The surface this antibody covers is mostly a sheet of strands, with a helix at one edge and a few loops nearby. Arginines and glutamates sit among methionines and a tyrosine, and a glycine-rich stretch leaves backbone exposed. It belongs to a cystatin domain-containing protein from Streptomyces sp. GS7.

Target sequence: MAATYFGLKESSKRAGRTNFLGLAEIEKAETRTVAGTMYYIQVKAGESSCKVAEEANWTPEGCGATDPANAKSCTMRVVHRAWQTAAPYELMGGTCKEL

Starting antibody Fv: VH: EVKLEESGGGLVQPGGSLKLSCAASGFDIYDYRTSWVRQTPDKRLELVAATARKTGNKYYPDSVKGRFTISRDRAKNTLYLQMSSLKSEDTAMYYCTRSNGFNDDVFEYWGQGTLVTVSA VL: DIVMTQSQKFMSTSVGDRVTVTCKASQNIQDWLAWYQQKPGQSPKGLIYSADDRFSGVPDRFIGSGSGTDFTLTISNVQSGDLAEYFCQQSYGLIPTFGAGTKLELK

Modelled complex:
């Protein structure tokens, strides 16, 4: 899901990580209409093998959590505005920096 | 050191206009969500405007939508609030705020405020 | 809009006491709640975010808890500098909203 991947990548950048957080599992996702769509996302995530400095190489298939058995829960709020084609997603906040 | 310094408050008549400024230092205003929060004489706090980091998306409550405009000048590292069609209920202390580095919807740093009085 | 209710406008306490300030949301806001302190003549300051996380520099005697609709701020070993007004704020919706405040006074 594009909102989840955006949220983990942006969380990784805001936290100053060397490697992106990678998805292990989506535990819950809810939406609310708010001049766009607000996503309330709970995932299990952990360190991926993909470097933030090499974001152009990022893929959902290659950049998952490397140790999913030890992935931890975190939450994100992401707004999606489909009409803003250059930057349709915005991370509002969450707890994924603590991983 | 993060600092926020508001200016531009004053006495204005109903229907008037006023532009508030917030000089920021210690951070780039494009890297954080910045906001205006007001406190009315009865001590109630209300967000009146916010602008997203990077995208510059703007957020307003219904109480000021169409009357207030938030904007930024990156070269001056300054946040603005343009207020028009002012009403007596807009009388408040106006604070410039910045989010923390991770969560955009909390108010980690606050300026000292600038007072706006709307009175005939 | 999400309405935040602080049912007690004033609370009396003594130095050294434990007090609990309450906040109720008009809908489930999960753990997306913050607390602010405002001393007389000063700007608000952040205490708690995400219901139970302290902002940097906040003493550990300030304890946030709750989820869903019911939230508390507990101040253990109250000090004279804690005599201030406390506001809750939801960060769940697109537009944050605040409670009306609870003023902590010396008994």
């Amino acid at each position: 899901m594009a909102a989840t991947y955006f949220g983990l990548k942006e969380s990784s950048k805001r936290a100053g990580r060397t490697n992106f957080l990678g998805l292990a599992e989506i535990e819950k996702a809810e939406t609310r209409t708010v001049a766009g769509t607000m996503y309330y996302i709970q995932v299990k995530a952990g360190e991926s093998s993909c470097k933030v400095a090499e974001e152009a190489n990022w893929t959902p298939e290659g950049c998952g959590a490397t140790d999913p058995a030890n992935a931890k829960s975190c939450t994100m709020r992401v707004v999606h505005r489909a009409w803003q084609t250059a930057a349709p997603y915005e991370l509002m906040g969450g707890t994924c920096k603590e991983l | 050191e993060v600092k926020l310094e508001e200016s531009g408050g004053g006495l204005v008549q109903p229907g008037g206009s006023l532009k508030l400024s917030c000089a920021a230092s210690g951070f780039d205003i494009y890297d954080y969500r910045t906001s205006w929060v007001r406190q009315t004489p009865d001590k109630r706090l209300e967000l009146v405007a916010a602008t997203a980091r990077k995208t510059g998306n703007k957020y307003y409550p219904d109480s000021v939508k169409g009357r207030f405009t938030i904007s930024r000048d990156r070269a001056k590292n300054t946040l603005y609030l343009q207020m028009s069609s002012l009403k007596s209920e807009d009388t408040a202390m106006y604070y410039c705020t910045r989010s923390n580095g991770f969560n955009d919807d909390v108010f980690e740093y606050w300026g000292q405020g600038t007072l706006v009085t709307v009175s005939a | 809009d999400i309405v935040m209710t602080q049912s007690q406008k004033f609370m009396s306490t003594s130095v050294g006491d434990r007090v609990t300030v309450t906040c109720k949301a008009s809908q489930n806001i999960q753990d997306w709640l913050a607390w602010y302190q405002q001393k007389p003549g000063q700007s608000p300051k952040g205490l708690i975010y995400s219901a139970d996380d302290r902002f940097s520099g906040v003493p550990d005697r300030f304890i946030g808890s709750g989820s869903g609709t019911d939230f508390t701020l507990t101040i253990s070993n109250v000090q004279s500098g804690d005599l201030a007004e406390y506001f809750c704020q939801q960060s769940y919706g697109l537009i944050p909203t605040f409670g009306a405040g609870t003023k902590l006074e010396l008994k």

H: and L: mark the binder's heavy and light chains, and residues without a prefix are the target's. Numbering runs sequentially along each chain. All structures and binding effects here are computed, so experiments might disagree. Each variant is compared with the baseline, the best design so far.

How does H:Phe102→Met/L:Ser91→Tyr alter recognition of the target?

Result: Predicted recognition improves, making this the baseline. In heavy CDR3, H:Phe102 touched both the helix and the strand at Gly94, Cys96 and Lys97. The flexible methionine settles against helix residues Arg14 and Ala15, keeping the backbone hydrogen bond to Arg14. L:Tyr91 likewise keeps serine's backbone bond to Arg77, and L:Trp32 gains contact with Thr75. Either change could be responsible.

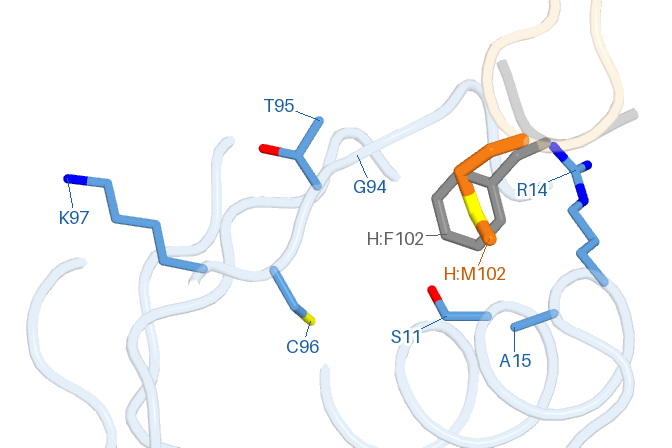
H:Phe102→Met near Ser11, Arg14 and Ala15, with the old side chain gray, the new one orange and the target blue. The close-ups each come from a single predicted structure, whose polar contacts are dashed; the text follows the consensus of the predictions, so the two can differ.

Does H:Ala52→Asn/L:Tyr92→Asp/L:Gly93→Tyr weaken binding?

Result: Yes, the model says, and greatly. The new contacts look attractive: H:Asn52 hydrogen-bonds to Glu90, L:Asp92 forms a salt bridge with Arg32, and L:Tyr93 reaches Val34. But L:Leu94 loses Val34, and L:Trp32 loses Thr75 and Met76, suggesting that the light-chain loops fit less well.

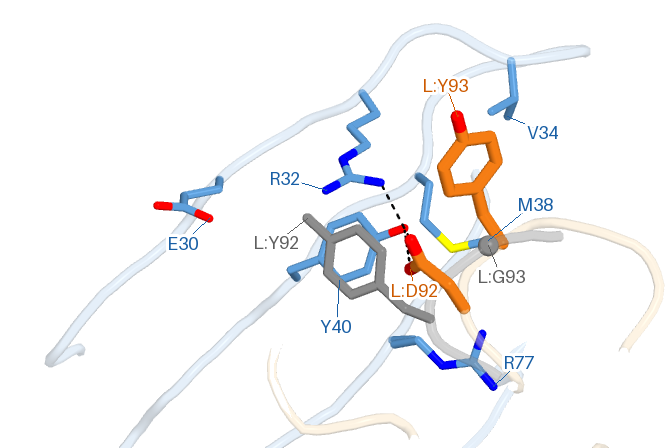
L:Tyr92→Asp/L:Gly93→Tyr beside Arg32, Val34 and Tyr40.

Suppose H:Tyr59→Arg/H:Asp104→Phe/L:Leu94→Phe were present. Would this be a poorer binder?

Result: Yes, a poorer one is predicted. In heavy CDR2, arginine gives up H:Tyr59's hydrogen bonds to Arg81 and Glu90. H:Phe104 lies against Gly93 and Gly94, without aspartate's salt bridge to Arg14 or its backbone pairing with Met92. New contacts, including L:Phe94 on Met38, apparently fail to compensate.

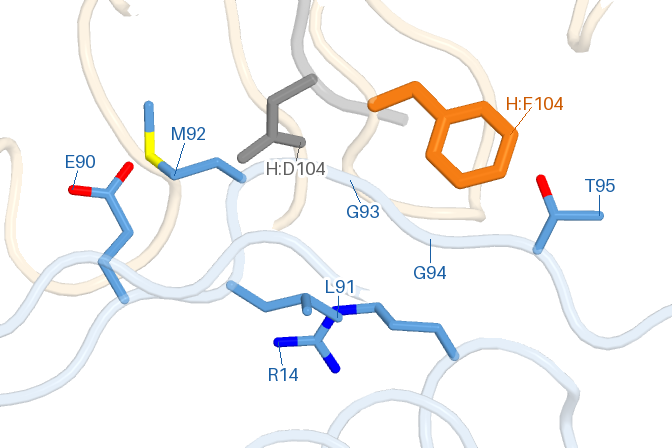
H:Asp104→Phe with Arg14, Met92, Gly93 and Gly94.

What does H:Arg33→Gly/H:Asn103→Asp/L:Leu94→Pro do to recognition?

Result: Modelled recognition improves, and the baseline takes all three changes. H:Arg33 only grazed the target, H:Asp103 keeps asparagine's contacts with Gly93 and the Gly94 backbone, and L:Pro94 still rests on Val34. Elsewhere, L:Gln30 gains a hydrogen bond to Glu30. The contacts explain little, though a more negative binder may suit this arginine-rich surface, and proline may stiffen light CDR3.

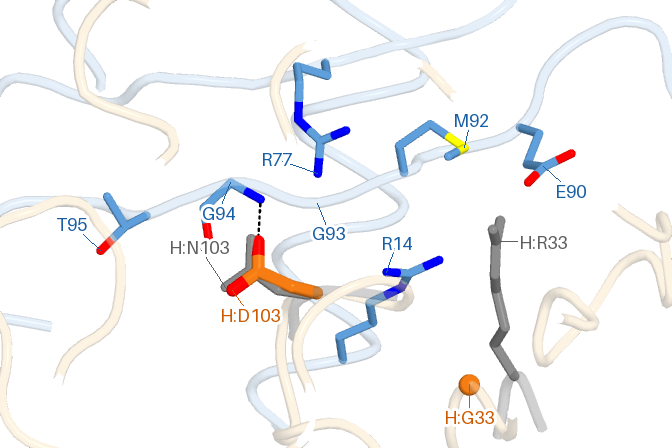
H:Asn103→Asp/H:Arg33→Gly near Glu90, Met92, Gly93 and Gly94.

Does H:Arg53→Leu/L:Asp53→Asn/L:Tyr92→Pro weaken binding?

Result: Yes, predicted binding falls sharply. Leucine removes a like-charge pairing with Arg14 but also the packing against it, while L:Asn53 stays peripheral. L:Pro92 holds on to Tyr40 yet lacks tyrosine's contact with Arg32. H:Asn57 also loses its bond to Gln84, so the cost may be spread across the interface.

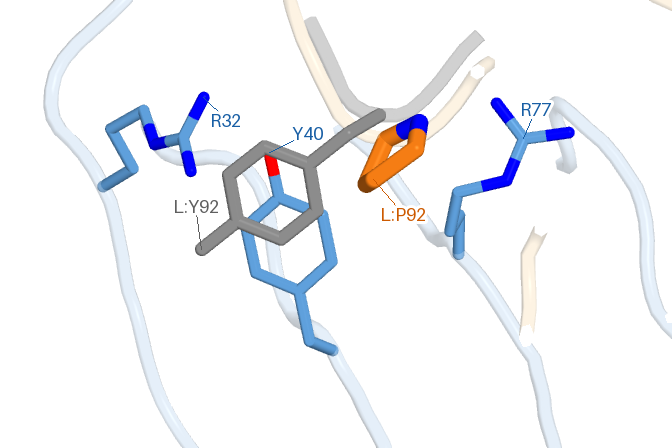
L:Tyr92→Pro beside Arg32, Tyr40 and Arg77.

Would the antibody be a poorer binder with H:Asp103→Pro/L:Trp32→Ser/L:Tyr92→Pro?

Result: Yes, far poorer in the prediction, which cannot place it reliably on the target. In light CDR1, L:Trp32 covered Thr75, Met76, Arg77, Gly93 and Gly94, an area serine is too small to fill. The prolines also remove side chains that met Gly93 and Tyr40, and may distort their loops.

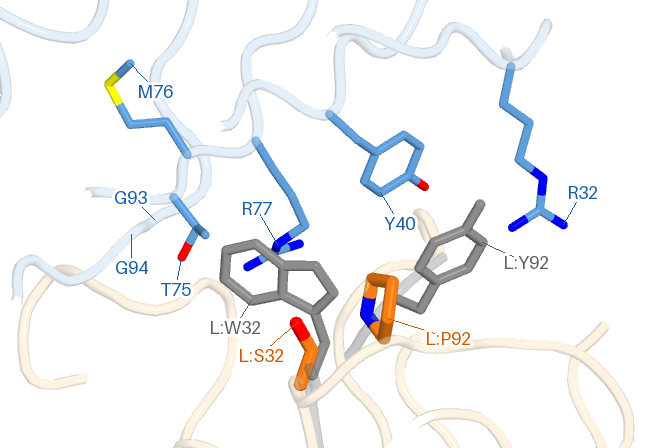
L:Trp32→Ser/L:Tyr92→Pro near Tyr40, Arg77 and Gly94, with the variant laid onto the earlier design's pose.

How does H:Met102→Tyr/L:Gln27→Glu/L:Trp32→Tyr affect recognition?

Result: Recognition is predicted to become much worse, even though L:Glu27 gains a salt bridge to Arg32. L:Tyr32 touches Tyr40, Met76 and Arg77 but leaves the glycines, and H:Tyr102 no longer packs against Ser11 or Arg14. Tryptophan's broad ring may be hard to replace over such exposed backbone.

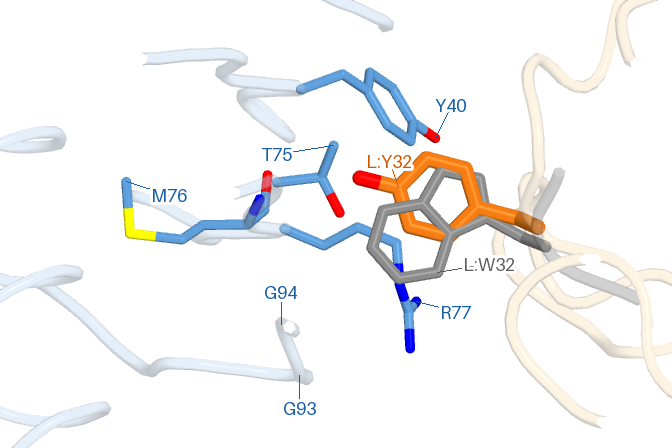
L:Trp32→Tyr among Tyr40, Met76, Arg77 and Gly93.

Does H:Ala52→Asp/H:Asn57→Leu/L:Ser50→Arg weaken binding?

Result: Yes, by a large computed margin. H:Asp52 puts negative charge against Glu90, H:Leu57 cannot make asparagine's hydrogen bonds to Gln84 and Glu90, and H:Tyr59 loses its own bond to Glu90. A new hydrogen bond from L:Arg50 to Thr75 seems small recompense for this disrupted polar network.

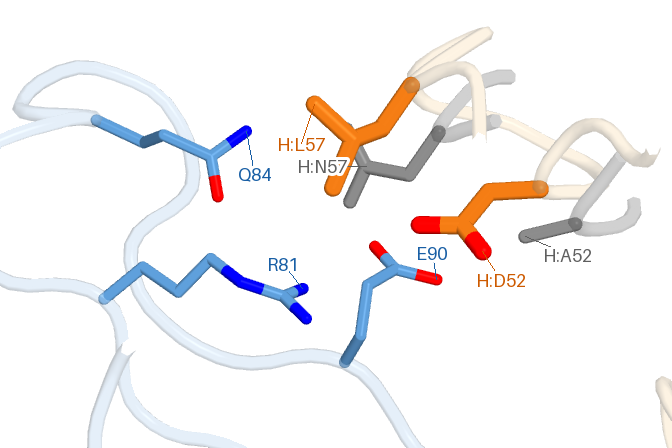
H:Asn57→Leu/H:Ala52→Asp around Arg81, Gln84 and Glu90.

Suppose we add H:Gly56→Asp/H:Gly101→Val/H:Asp105→Asn. Would this be a poorer binder?

Result: No, a better one is predicted, and it becomes the baseline. H:Asp56 and H:Val101 make little or no contact. Position H:105 gives up its salt bridge to Arg77, which now pairs with H:Asp103, and H:Asp104 loses its bridge to Arg14. Meanwhile, heavy CDR2 packs more closely against Arg81 and Glu90. Replacing glycines may steady the loops, but no change is tested alone.

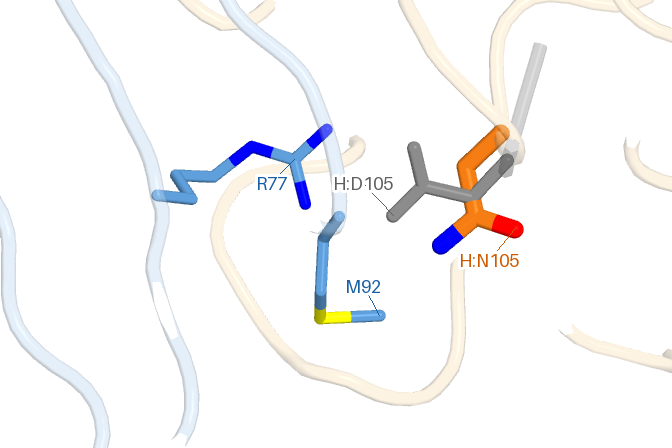
H:Asp105→Asn near Arg77 and Met92.

How does H:Asp103→Arg/H:Asp104→Glu/L:Asp53→Tyr alter recognition?

Result: Predicted recognition worsens drastically, with no dependable binding pose. Arginine puts a positive charge where H:Asp103 paired with Arg77, making repulsion a plausible cause. Glutamate lengthens an acid already close to Glu90, while L:Asp53 had only brushed Thr95 and Lys97.

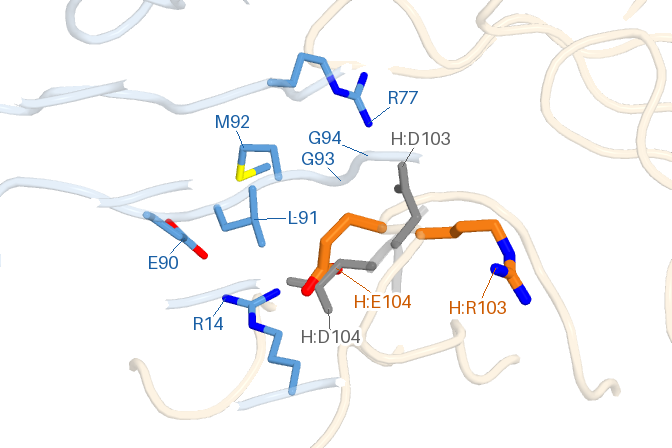
H:Asp104→Glu/H:Asp103→Arg with Arg77, Glu90 and Met92.

Does H:Tyr59→Phe/L:Gly93→Gln/L:Pro94→Asn weaken binding?

Result: Yes, weaker binding is expected. H:Phe59 still packs against Met92, but without the hydroxyl it loses the bonds to Arg81 and Glu90. Polar L:Asn94 gives up proline's packing on hydrophobic Val34 and Met38, and L:Gln93 adds little. Either loss could outweigh L:Ser50's new bonding to Lys97.

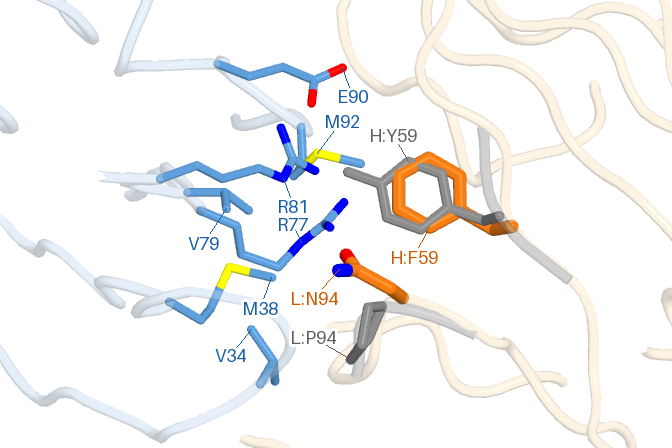
H:Tyr59→Phe/L:Pro94→Asn with Val34, Met38, Arg81 and Glu90.

Suppose the binder carried H:Asp104→Glu/L:Asp52→Ile/L:Pro94→Ser. Would it be poorer?

Result: Yes, far poorer by the model, which finds no convincing pose. Isoleucine cannot keep L:Asp52's salt bridge to Lys97, and serine offers Val34 and Met38 little hydrophobic surface. H:Glu104 again accompanies a lost pose, perhaps by disturbing the backbone pairing with Met92, though its partners share the suspicion.

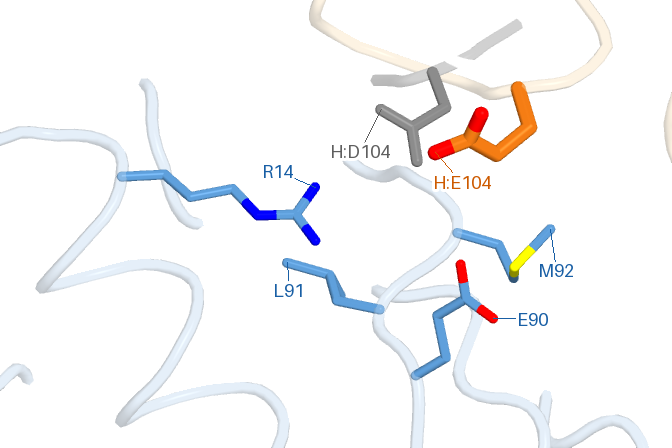
H:Asp104→Glu beside Arg14, Glu90 and Met92.

What does H:Asn57→Gln/H:Tyr59→Trp/L:Asp52→Asn do to recognition?

Result: Computed recognition worsens greatly. H:Gln57 and H:Trp59 still touch Arg81 and Met92 respectively, but the hydrogen bonds to Arg81, Gln84 and Glu90 disappear. L:Asn52 reduces the Lys97 salt bridge to a hydrogen bond. Similar chemistry seems insufficient when a side chain's reach or charge differs.

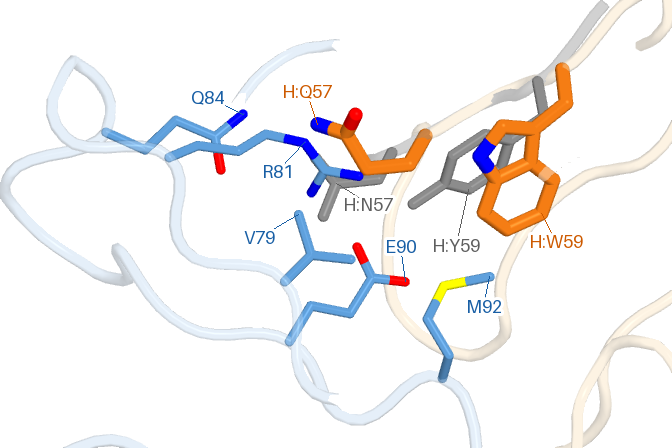
H:Tyr59→Trp/H:Asn57→Gln around Arg81, Gln84, Glu90 and Met92.

Does H:Ala52→Arg/L:Tyr92→Leu weaken binding?

Result: Yes, the predicted loss is large. H:Arg52 packs against Glu90 and Met92 without forming a salt bridge, while H:Asn57 and H:Tyr59 lose packing, which suggests crowding. L:Leu92 keeps tyrosine's contacts with Tyr40, so any cost there is not evident from the contacts.

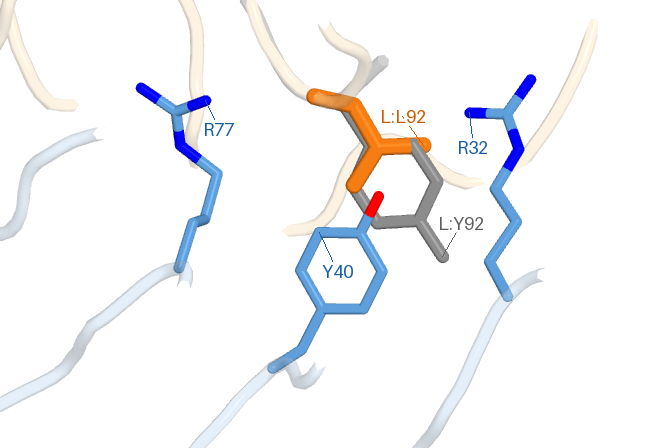
L:Tyr92→Leu beside Arg32, Tyr40 and Arg77.

Would H:Met102→Phe/L:Leu33→Phe/L:Pro94→Leu make a poorer binder?

Result: Yes, a poorer one is expected. H:Phe102 keeps the backbone bond to Arg14 but trades methionine's helix packing for Gly94 and Thr95. L:Leu94 retains Val34 and Met38 and adds Met92, while L:Phe33 makes no lasting contact. Lost helix packing or a looser light CDR3 could explain the decline.

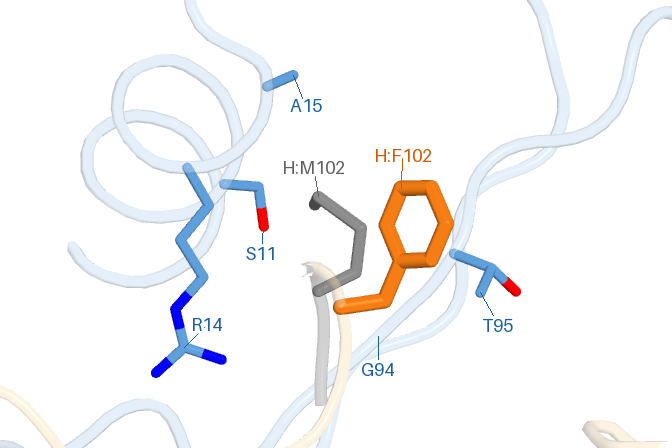
H:Met102→Phe with Ser11, Arg14, Ala15, Gly94 and Thr95.

How does H:Tyr59→Leu/H:Asp103→Pro/H:Asn105→Phe alter recognition?

Result: Modelled recognition worsens severely, and the pose becomes uncertain. Leucine cannot hydrogen-bond to Arg81 or Glu90, and proline has no charge to offer Arg77. Phenylalanine adds bulk where H:Asn105 only skimmed Arg77 and Met92. Polar anchors are probably lost in both heavy-chain loops.

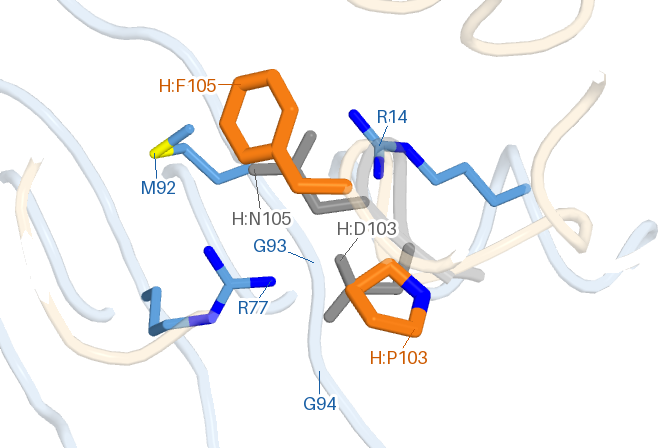
H:Asp103→Pro/H:Asn105→Phe near Arg77, Met92 and Gly93, with the variant laid onto the earlier design's pose.

Does H:Met102→Phe/H:Asp103→Asn/L:Pro94→Leu weaken binding?

Result: Yes, predicted binding is much weaker. H:Phe102 retains helix packing only at Ala15, and L:Leu94 swaps Met38 for Met92. H:Asn103 bonds to the Gly94 backbone but loses the Arg77 salt bridge. An earlier variant with the same phenylalanine and leucine kept H:Asp103 and fell less, hinting that the charge matters, although it also carried L:Phe33.

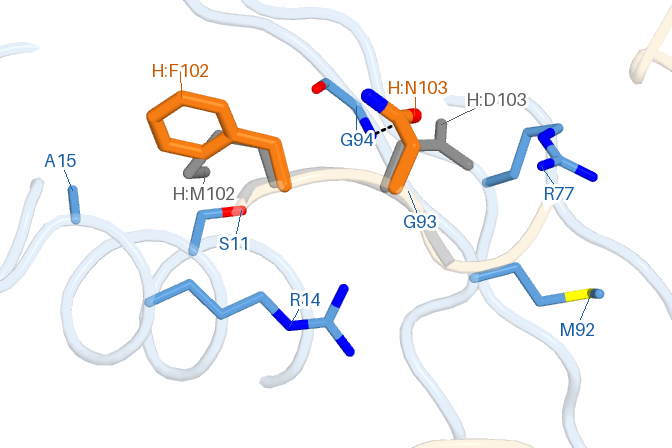
H:Met102→Phe/H:Asp103→Asn with Arg14, Ala15, Arg77 and Gly94.

Suppose H:Arg53→Gln/H:Met102→Phe/H:Asp103→Asn were present. Would this be a poorer binder?

Result: Yes, a far poorer one in the model. H:Gln53 replaces a like-charge pairing with a hydrogen bond to Arg14, and H:Phe102 packs against Arg14 and Ala15, though not Ser11. H:Asn103 again lacks the Arg77 salt bridge, a likely cost that the added bonding does not appear to repay.

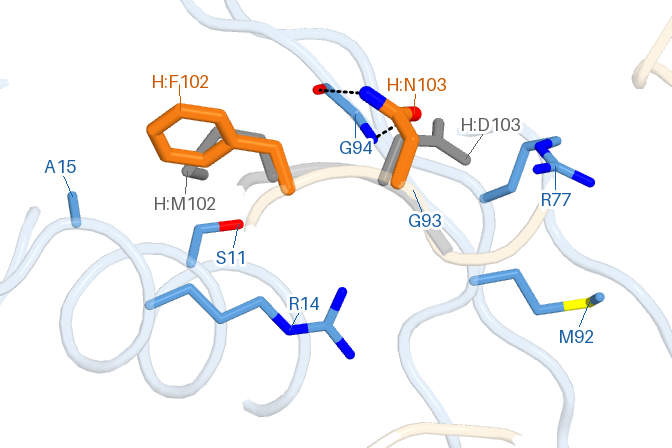
H:Met102→Phe/H:Asp103→Asn beside Ser11, Arg14, Ala15 and Arg77.

The best design combines H:Arg33→Gly/H:Gly56→Asp/H:Gly101→Val/H:Met102 in place of phenylalanine with H:Asn103→Asp/H:Asp105→Asn/L:Ser91→Tyr/L:Leu94→Pro. It is predicted to bind far better than the start, with a confidently modelled interface.

Final sequence: VH: EVKLEESGGGLVQPGGSLKLSCAASGFDIYDYGTSWVRQTPDKRLELVAATARKTDNKYYPDSVKGRFTISRDRAKNTLYLQMSSLKSEDTAMYYCTRSNVMDDNVFEYWGQGTLVTVSA VL: DIVMTQSQKFMSTSVGDRVTVTCKASQNIQDWLAWYQQKPGQSPKGLIYSADDRFSGVPDRFIGSGSGTDFTLTISNVQSGDLAEYFCQQYYGPIPTFGAGTKLELK

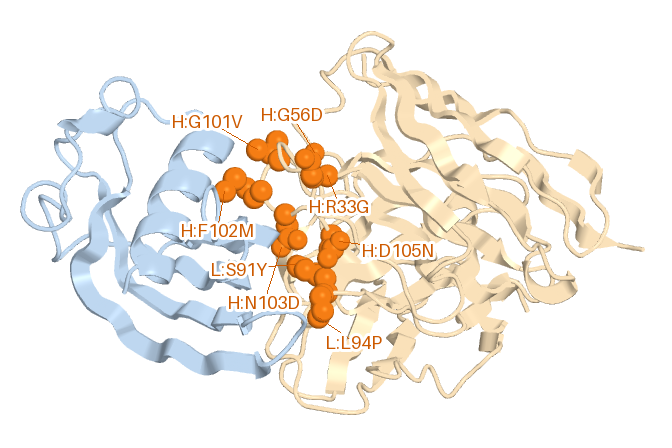
The whole final complex, with the target pale blue, the binder pale orange and side chains that differ from the start as orange spheres.

So what does this target want? Because the changes came in groups, each preference is an inference. Around Arg81, Gln84 and Glu90, the predictions favor the precisely placed hydrogen bonds of H:Asn57 and H:Tyr59, with a small alanine at H:52 leaving them room. In heavy CDR3, they favor flexible H:Met102 against the helix, acidic H:Asp103 facing Arg77, and short H:Asp104 pairing its backbone with Met92.

On the light chain, they favor broad L:Trp32 over Thr75, Met76, Arg77 and Gly94, and L:Asp52 opposite Lys97. L:Tyr91 and L:Tyr92 supply backbone bonds to Arg77 and Tyr40, while compact L:Pro94 covers Val34 and Met38.

The predictions disfavor larger residues at H:52 or H:104, aromatic rings at H:102, loss of the charge at H:103, and replacement of H:Asn57, H:Tyr59, L:Trp32 or L:Tyr92. They also warn against chasing a new salt bridge or hydrogen bond at the expense of the surrounding fit.